Researcher: The target is an antibiotic biosynthesis monooxygenase from Actinomycetota, possibly just one domain: MVIIAGTIQMDPDKVADAMPAIVALMTATWAEDGCIDYVLSADPVRAGGIRIFEKWESDEALAAHMKAPHMAEFQQKAGDFGITAMSVERFDGATASKLI

The starting binder is a nanobody: AVQLQASGGGFVQPGGSLRLSCAASGFTFFLYGMGWFRQAPGKEREFVSAITNDGDSTYYADSVKGRFTISRDNSKNTVYLQMNSLRAEDTATYYCARASLFLLVHFPDPELYNVWGQGTQVTVSS

Where is the site?

Modeller: It spans the target's helical residues from Asp59 to Ala78, a loop at Gly82 and Ile83, and strand residues including Ile8, Met86 and Arg90. Numbering is sequential along each chain, without an antibody scheme. All structures and binding effects here are computed rather than measured, and may be mistaken.

Researcher: The first candidate has asparagine in place of Leu112, a CDR3 residue resting against the target's Met66 and Lys67. Is that expected to increase affinity?

Modeller: No; a large decrease is expected, and no reliable binding pose emerges. A short polar amide probably cannot replace leucine against methionine and lysine's hydrocarbon stem.

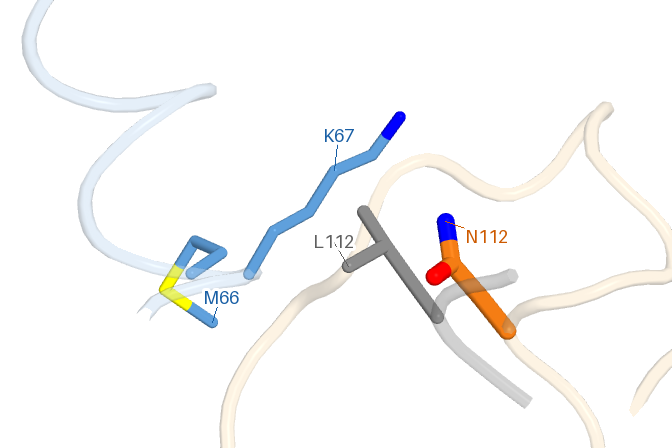
Asparagine (orange) in place of Leu112 (gray), with the target's Met66 and Lys67 (blue). Throughout, dashed lines are the polar contacts of just the one model drawn; the text follows the consensus of the predictions, so the two can differ.

Researcher: Next, CDR3 takes glycine in place of Ala99 and Val105, proline in place of Leu103, and phenylalanine in place of His106. Of these, only Leu103 and His106 have steady contacts, touching target Met66 and hydrogen-bonding to target Arg90 respectively. Is predicted binding tighter than the baseline's?

Modeller: No, less tight. Pro103 loses Met66, while Phe106 settles against target Asp59, Leu62, Ala63 and Met66, apparently displacing binder Phe107 from the first two. Proline and two glycines may reshape the loop.

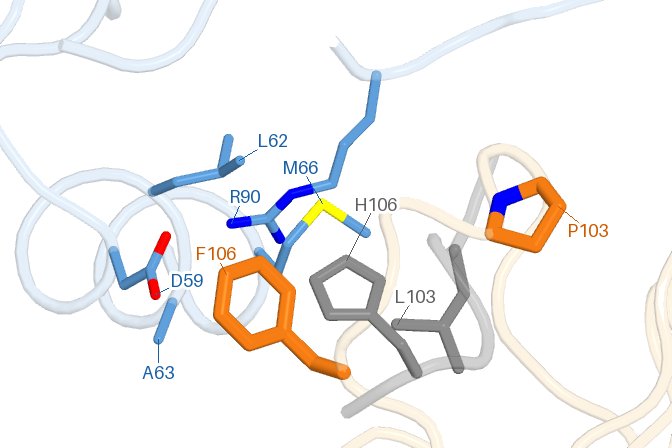
Phenylalanine in place of His106 and proline in place of Leu103, with target Asp59, Leu62, Ala63, Met66 and Arg90.

Researcher: Up, down or flat: predicted binding with only threonine in place of Leu103, which lies against target Met66?

Modeller: Up, and this becomes the baseline. Thr103 merely grazes target Met66 and Gln75, so the contacts don't explain the gain.

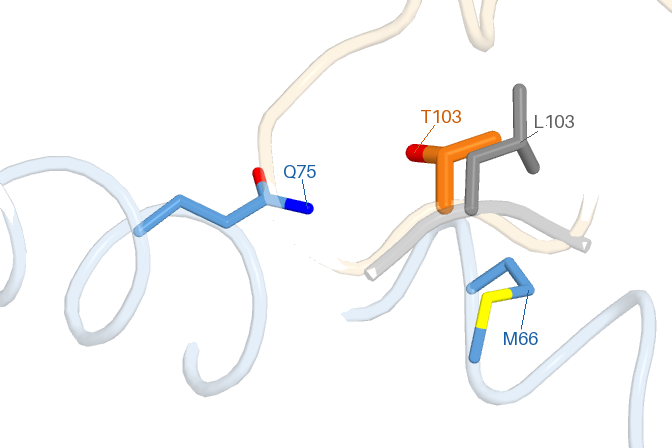
Threonine in place of Leu103, with target Met66 and Gln75.

Researcher: Now take lysine in place of Thr28 in CDR1, serine in place of Asp56 in CDR2, threonine in place of Leu104, and phenylalanine in place of His106. The first two lack steady contacts; Leu104 touches target Leu62 and Met66, and His106 hydrogen-bonds to target Arg90. Where does this land in the predictions?

Modeller: Above the baseline, so all four edits carry forward. Lys28 hydrogen-bonds to the target's Ile83 backbone, Phe106 lies against Arg90, Thr104 skims Met66, and Ser56 stays uninvolved. The new bond may help, but no edit can take sole credit.

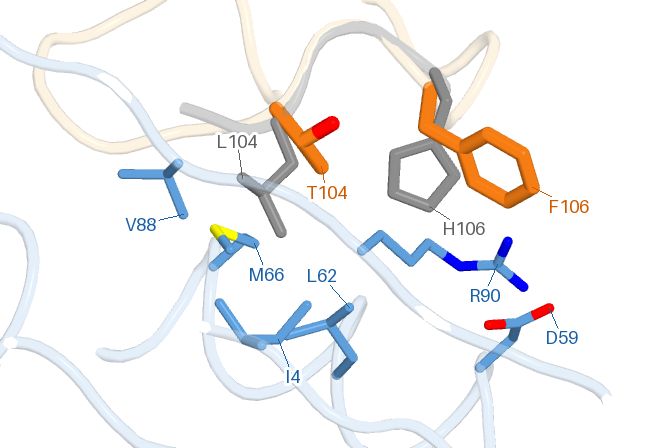
Threonine in place of Leu104 and phenylalanine in place of His106, with target residues including Leu62, Met66 and Arg90.

Researcher: In CDR1, Phe30 touches target Thr84, and Leu31 touches target Ile83 and Ala85. Should leucine in place of Phe30, with serine in place of Leu31, raise affinity?

Modeller: No; a steep drop is expected, with no dependable pose. Serine may be too small and polar to cover that nonpolar patch, though either edit could be responsible.

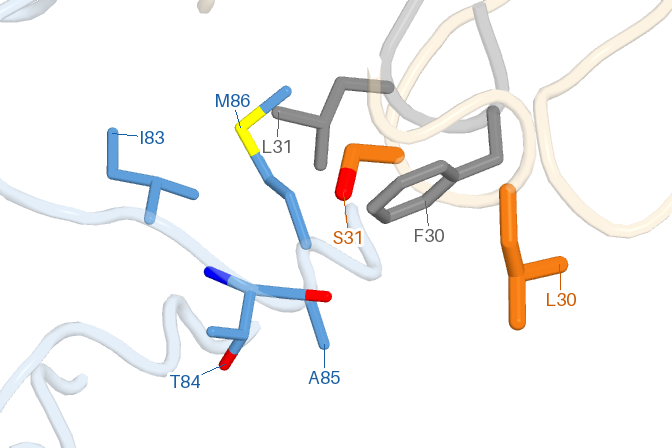
Serine in place of Leu31 and leucine in place of Phe30, with target Ile83 through Met86.

Researcher: Consider serine in place of Lys28, valine in place of Thr103, glycine in place of Phe106, and tyrosine in place of Phe107. The old residues meet, respectively, the target's Ile83 backbone, Met66, Arg90, and the patch of Asp59, Leu62 and Ala63. Is modelled binding tighter?

Modeller: No, weaker. Val103 keeps Met66 and Tyr107 gains hydrogen bonds to Asp59 and Arg90, but Ser28 and Gly106 lose their partners. Those losses plausibly outweigh the new bonds.

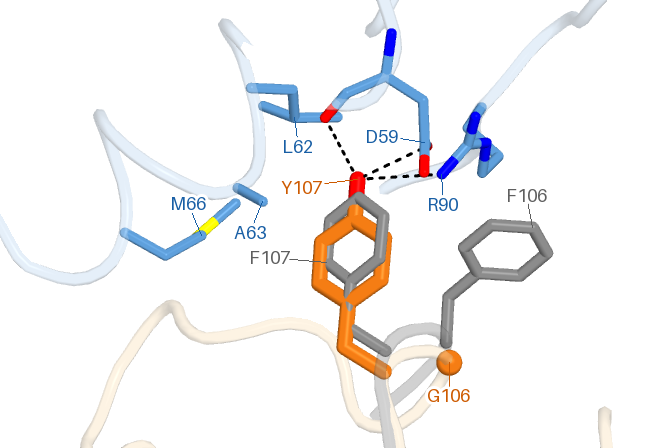
Tyrosine in place of Phe107 and glycine in place of Phe106, with target Asp59, Leu62, Ala63, Met66 and Arg90.

Researcher: Ser57 in CDR2 has no lasting target contact. With threonine in its place, is predicted binding up, down or flat?

Modeller: Flat, so the baseline stays. Threonine makes no steady contact either, and a similar side chain there probably matters little.

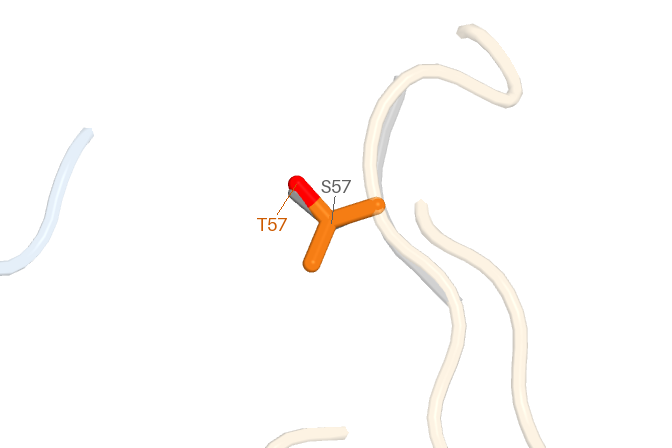
Threonine in place of Ser57, with no target residue close enough to draw.

Researcher: How does the candidate with histidine in place of Phe30 and valine in place of Thr52 compare? Phe30 leans on target Thr84; Thr52, in CDR2, has no steady partner.

Modeller: It is predicted above the baseline, and both edits are kept. His30 hydrogen-bonds to Thr84's backbone, which phenylalanine's ring cannot do. That is a plausible cause, although Val52, still without a partner, could contribute indirectly.

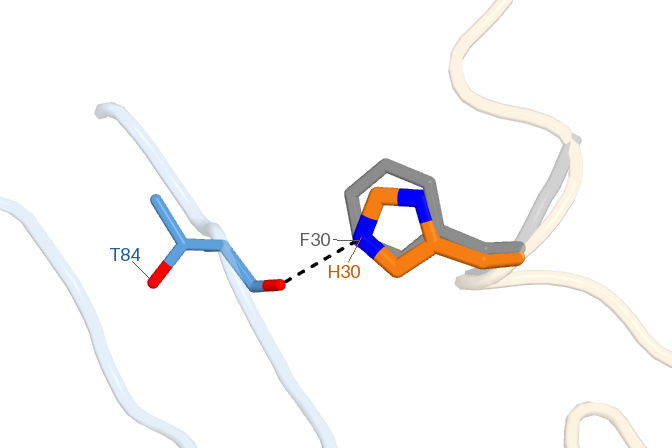
Histidine in place of Phe30, with target Thr84.

Researcher: Gly33 in CDR1 doesn't steadily touch the target. Is alanine in its place expected to increase affinity?

Modeller: No; a decrease is expected. Ala33 gains no contact, yet CDR3 shifts: Phe106 trades target Arg90 for Asp59, and Phe107 leaves target Asp59 and Leu62. The added methyl may disturb how that loop sits.

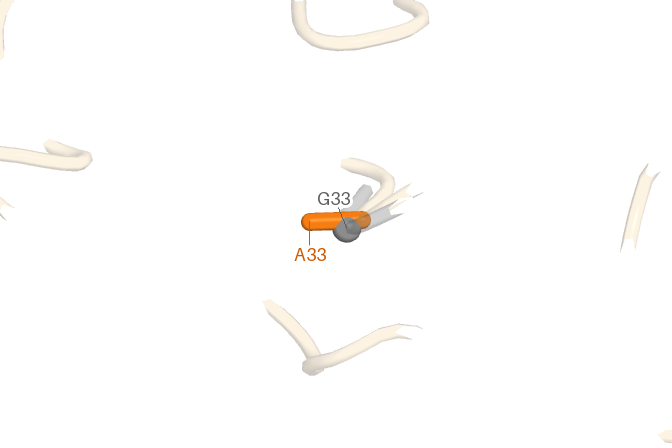
Alanine in place of Gly33, with no target residue near enough to show.

Researcher: Next come glutamine in place of Leu101 and Glu111, methionine in place of Phe102, and asparagine in place of Phe107. Leu101 touches target Met86, and its backbone bonds to target Gln75. Phe102 nestles among target Ile8, Phe74, Gln75, Ala78, Ile83 and Met86. Phe107 covers its helical patch, and Glu111 forms a salt bridge with target Lys67. Is tighter binding predicted?

Modeller: No, far weaker, and the binder cannot be placed with confidence. Removing two aromatic rings, a leucine and a charge probably strips several anchors at once.

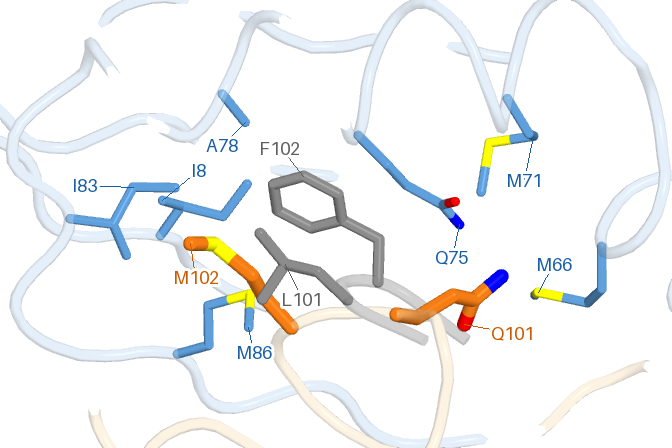
Methionine in place of Phe102 and glutamine in place of Leu101, laid onto the baseline pose, with target residues including Ile8, Gln75 and Met86.

Researcher: Which way does predicted binding move with aspartate in place of Pro108, a CDR3 residue without steady target contact?

Modeller: Down. Asp108 finds no partner, while Phe106 leaves target Arg90 and Phe107 loses target Asp59 and Leu62. Proline's rigidity may hold those neighbouring rings in position.

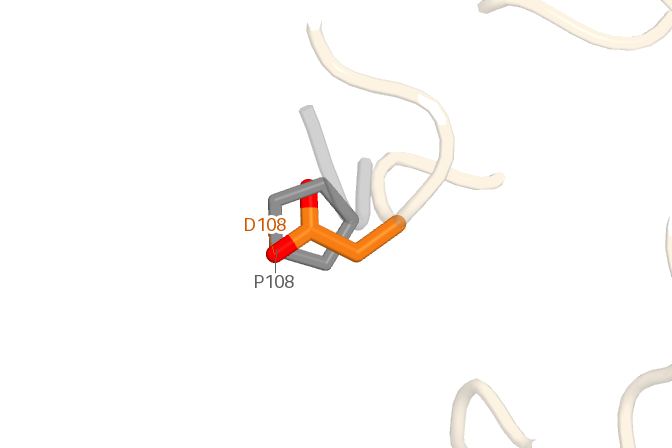
Aspartate in place of Pro108, with no target residue within drawing range.

Researcher: Lys28 bonds to the target's Ile83 backbone, and Thr103 rests on target Met66. Where does a candidate with threonine in place of Lys28 and proline in place of Thr103 land?

Modeller: Far below the baseline in predicted binding. The bond disappears, Pro103 only brushes Met66, and Phe102 loses target Gln75 and Ile83. Proline may distort the backbone beside Phe102, but its effect isn't isolated.

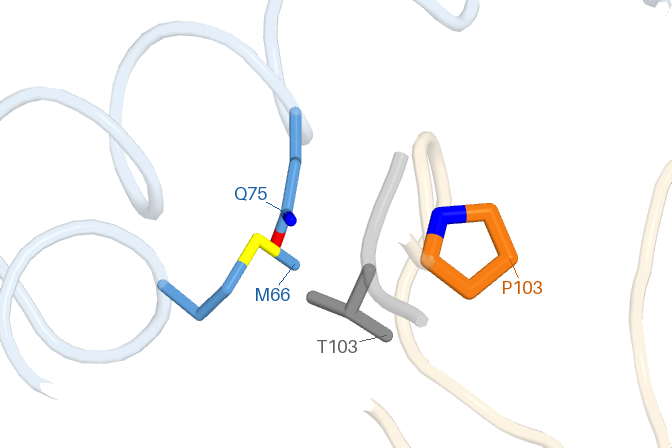
Proline in place of Thr103, with target Met66 and Gln75.

Researcher: Is tyrosine in place of Leu112, against target Met66 and Lys67, expected to improve affinity?

Modeller: No; a decline is expected. Tyr112 keeps both contacts and adds a hydrogen bond to the target's Ala63 backbone, so the contacts leave this unexplained. Perhaps the larger ring fits less comfortably.

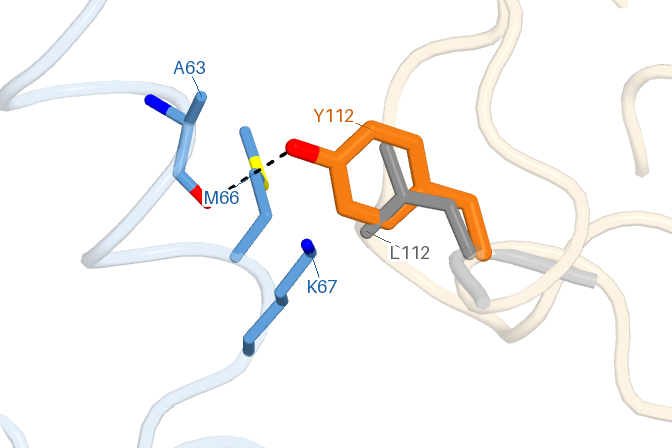
Tyrosine in place of Leu112, with target Ala63, Met66 and Lys67.

Researcher: His30 bonds to target Thr84, and Phe102 fills the pocket around target Phe74. With threonine in place of His30 and tryptophan in place of Phe102, is computed binding tighter?

Modeller: No, less tight. Trp102 reaches target Leu40 but gives up Gln75, Ala78 and Ile83, and binder positions 28 and 30 both lose their hydrogen bonds. The bulkier ring may seat differently, and threonine may be too short to reach.

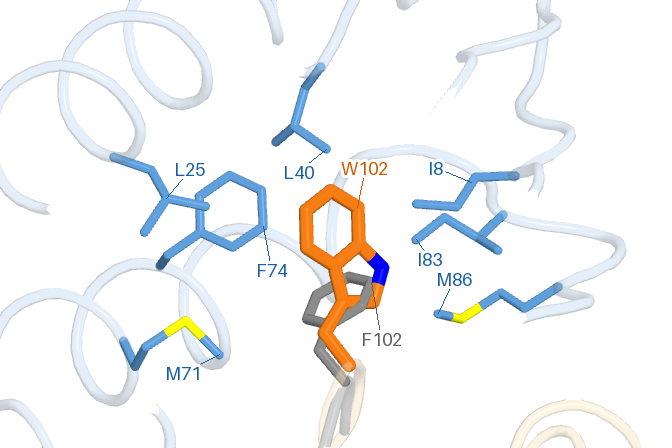
Tryptophan in place of Phe102, with target residues including Ile8, Leu40, Phe74 and Met86.

Researcher: Take asparagine in place of Leu31, threonine in place of Ser100 and Phe102, and serine in place of Phe106. Leu31 covers target Ile83 and Ala85, Ser100 grazes target Gln75, Phe102 occupies the pocket, and Phe106 meets target Arg90. Up, down or flat?

Modeller: Sharply down in the prediction, with no trustworthy pose. Three hydrophobic side chains become small and polar, probably leaving the pocket and nearby surfaces poorly covered.

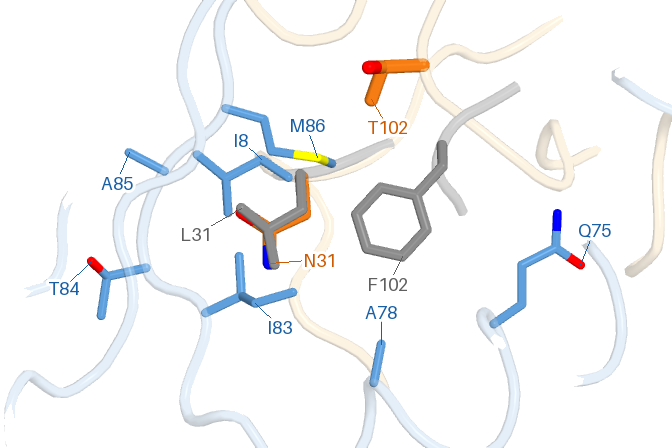
Threonine in place of Phe102 and asparagine in place of Leu31, laid onto the baseline pose, with target residues including Ile8, Ile83, Ala85 and Met86.

Researcher: Asp109 in CDR3 forms a salt bridge with target Lys67. Where does valine in its place leave the binder?

Modeller: Far below the baseline, by prediction, and without a reliable pose. Valine cannot pair with lysine's positive charge, and binder Glu111 apparently doesn't compensate.

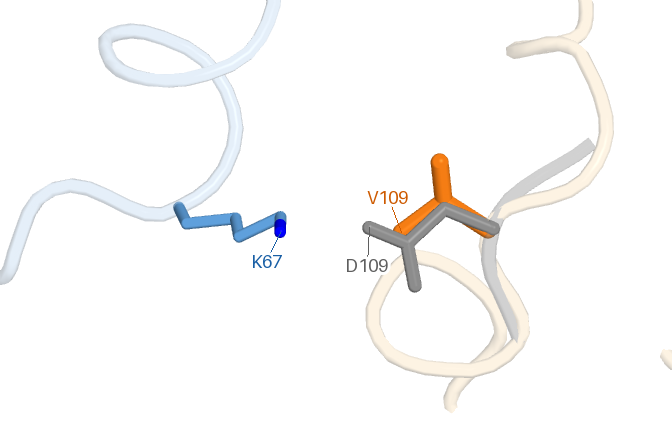
Valine in place of Asp109, laid onto the baseline pose, with target Lys67.

Researcher: Which design comes out best overall?

Modeller: The one carrying Lys28, His30, Val52, Ser56, Thr103, Thr104 and Phe106: AVQLQASGGGFVQPGGSLRLSCAASGFKFHLYGMGWFRQAPGKEREFVSAIVNDGSSTYYADSVKGRFTISRDNSKNTVYLQMNSLRAEDTATYYCARASLFTTVFFPDPELYNVWGQGTQVTVSS

It is predicted to be far better than the start, with a confidently modelled interface.

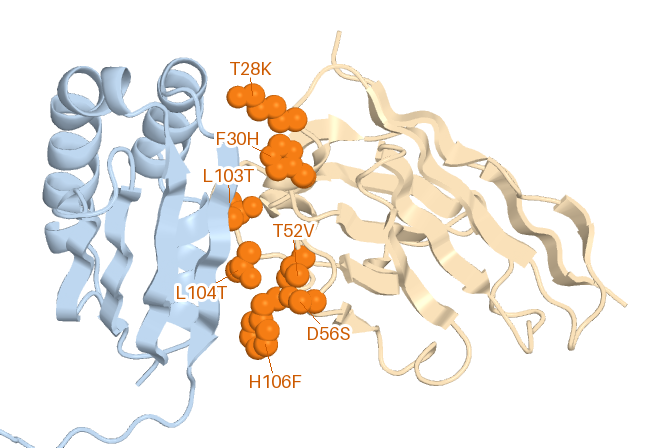
The final complex, with the target pale blue, the binder pale orange, and side chains that differ from the start as orange spheres.

Researcher: What does this target want from a binder?

Modeller: The predictions favor well-sized hydrophobic side chains in CDR3: Phe102 in the target's pocket, Leu101 on its Met86, Phe106 on its Arg90, Phe107 around its Leu62, and Leu112 across its Met66 and Lys67. That lysine also pairs with the binder's acidic Asp109 and Glu111. At binder position 103, threonine is preferred to leucine.

Along the target's stretch from Ile83 to Met86, they favor the binder's nonpolar Leu31, with Lys28, His30 and Asn53 hydrogen-bonding to the target backbone.

They discourage making the hydrophobic anchors small and polar, removing Asp109's charge, enlarging Leu112, or replacing Gly33 or Pro108, which seem to shape CDR3 indirectly. Tryptophan at 102 and proline at 103 also look unfavorable, though both appear only alongside other edits.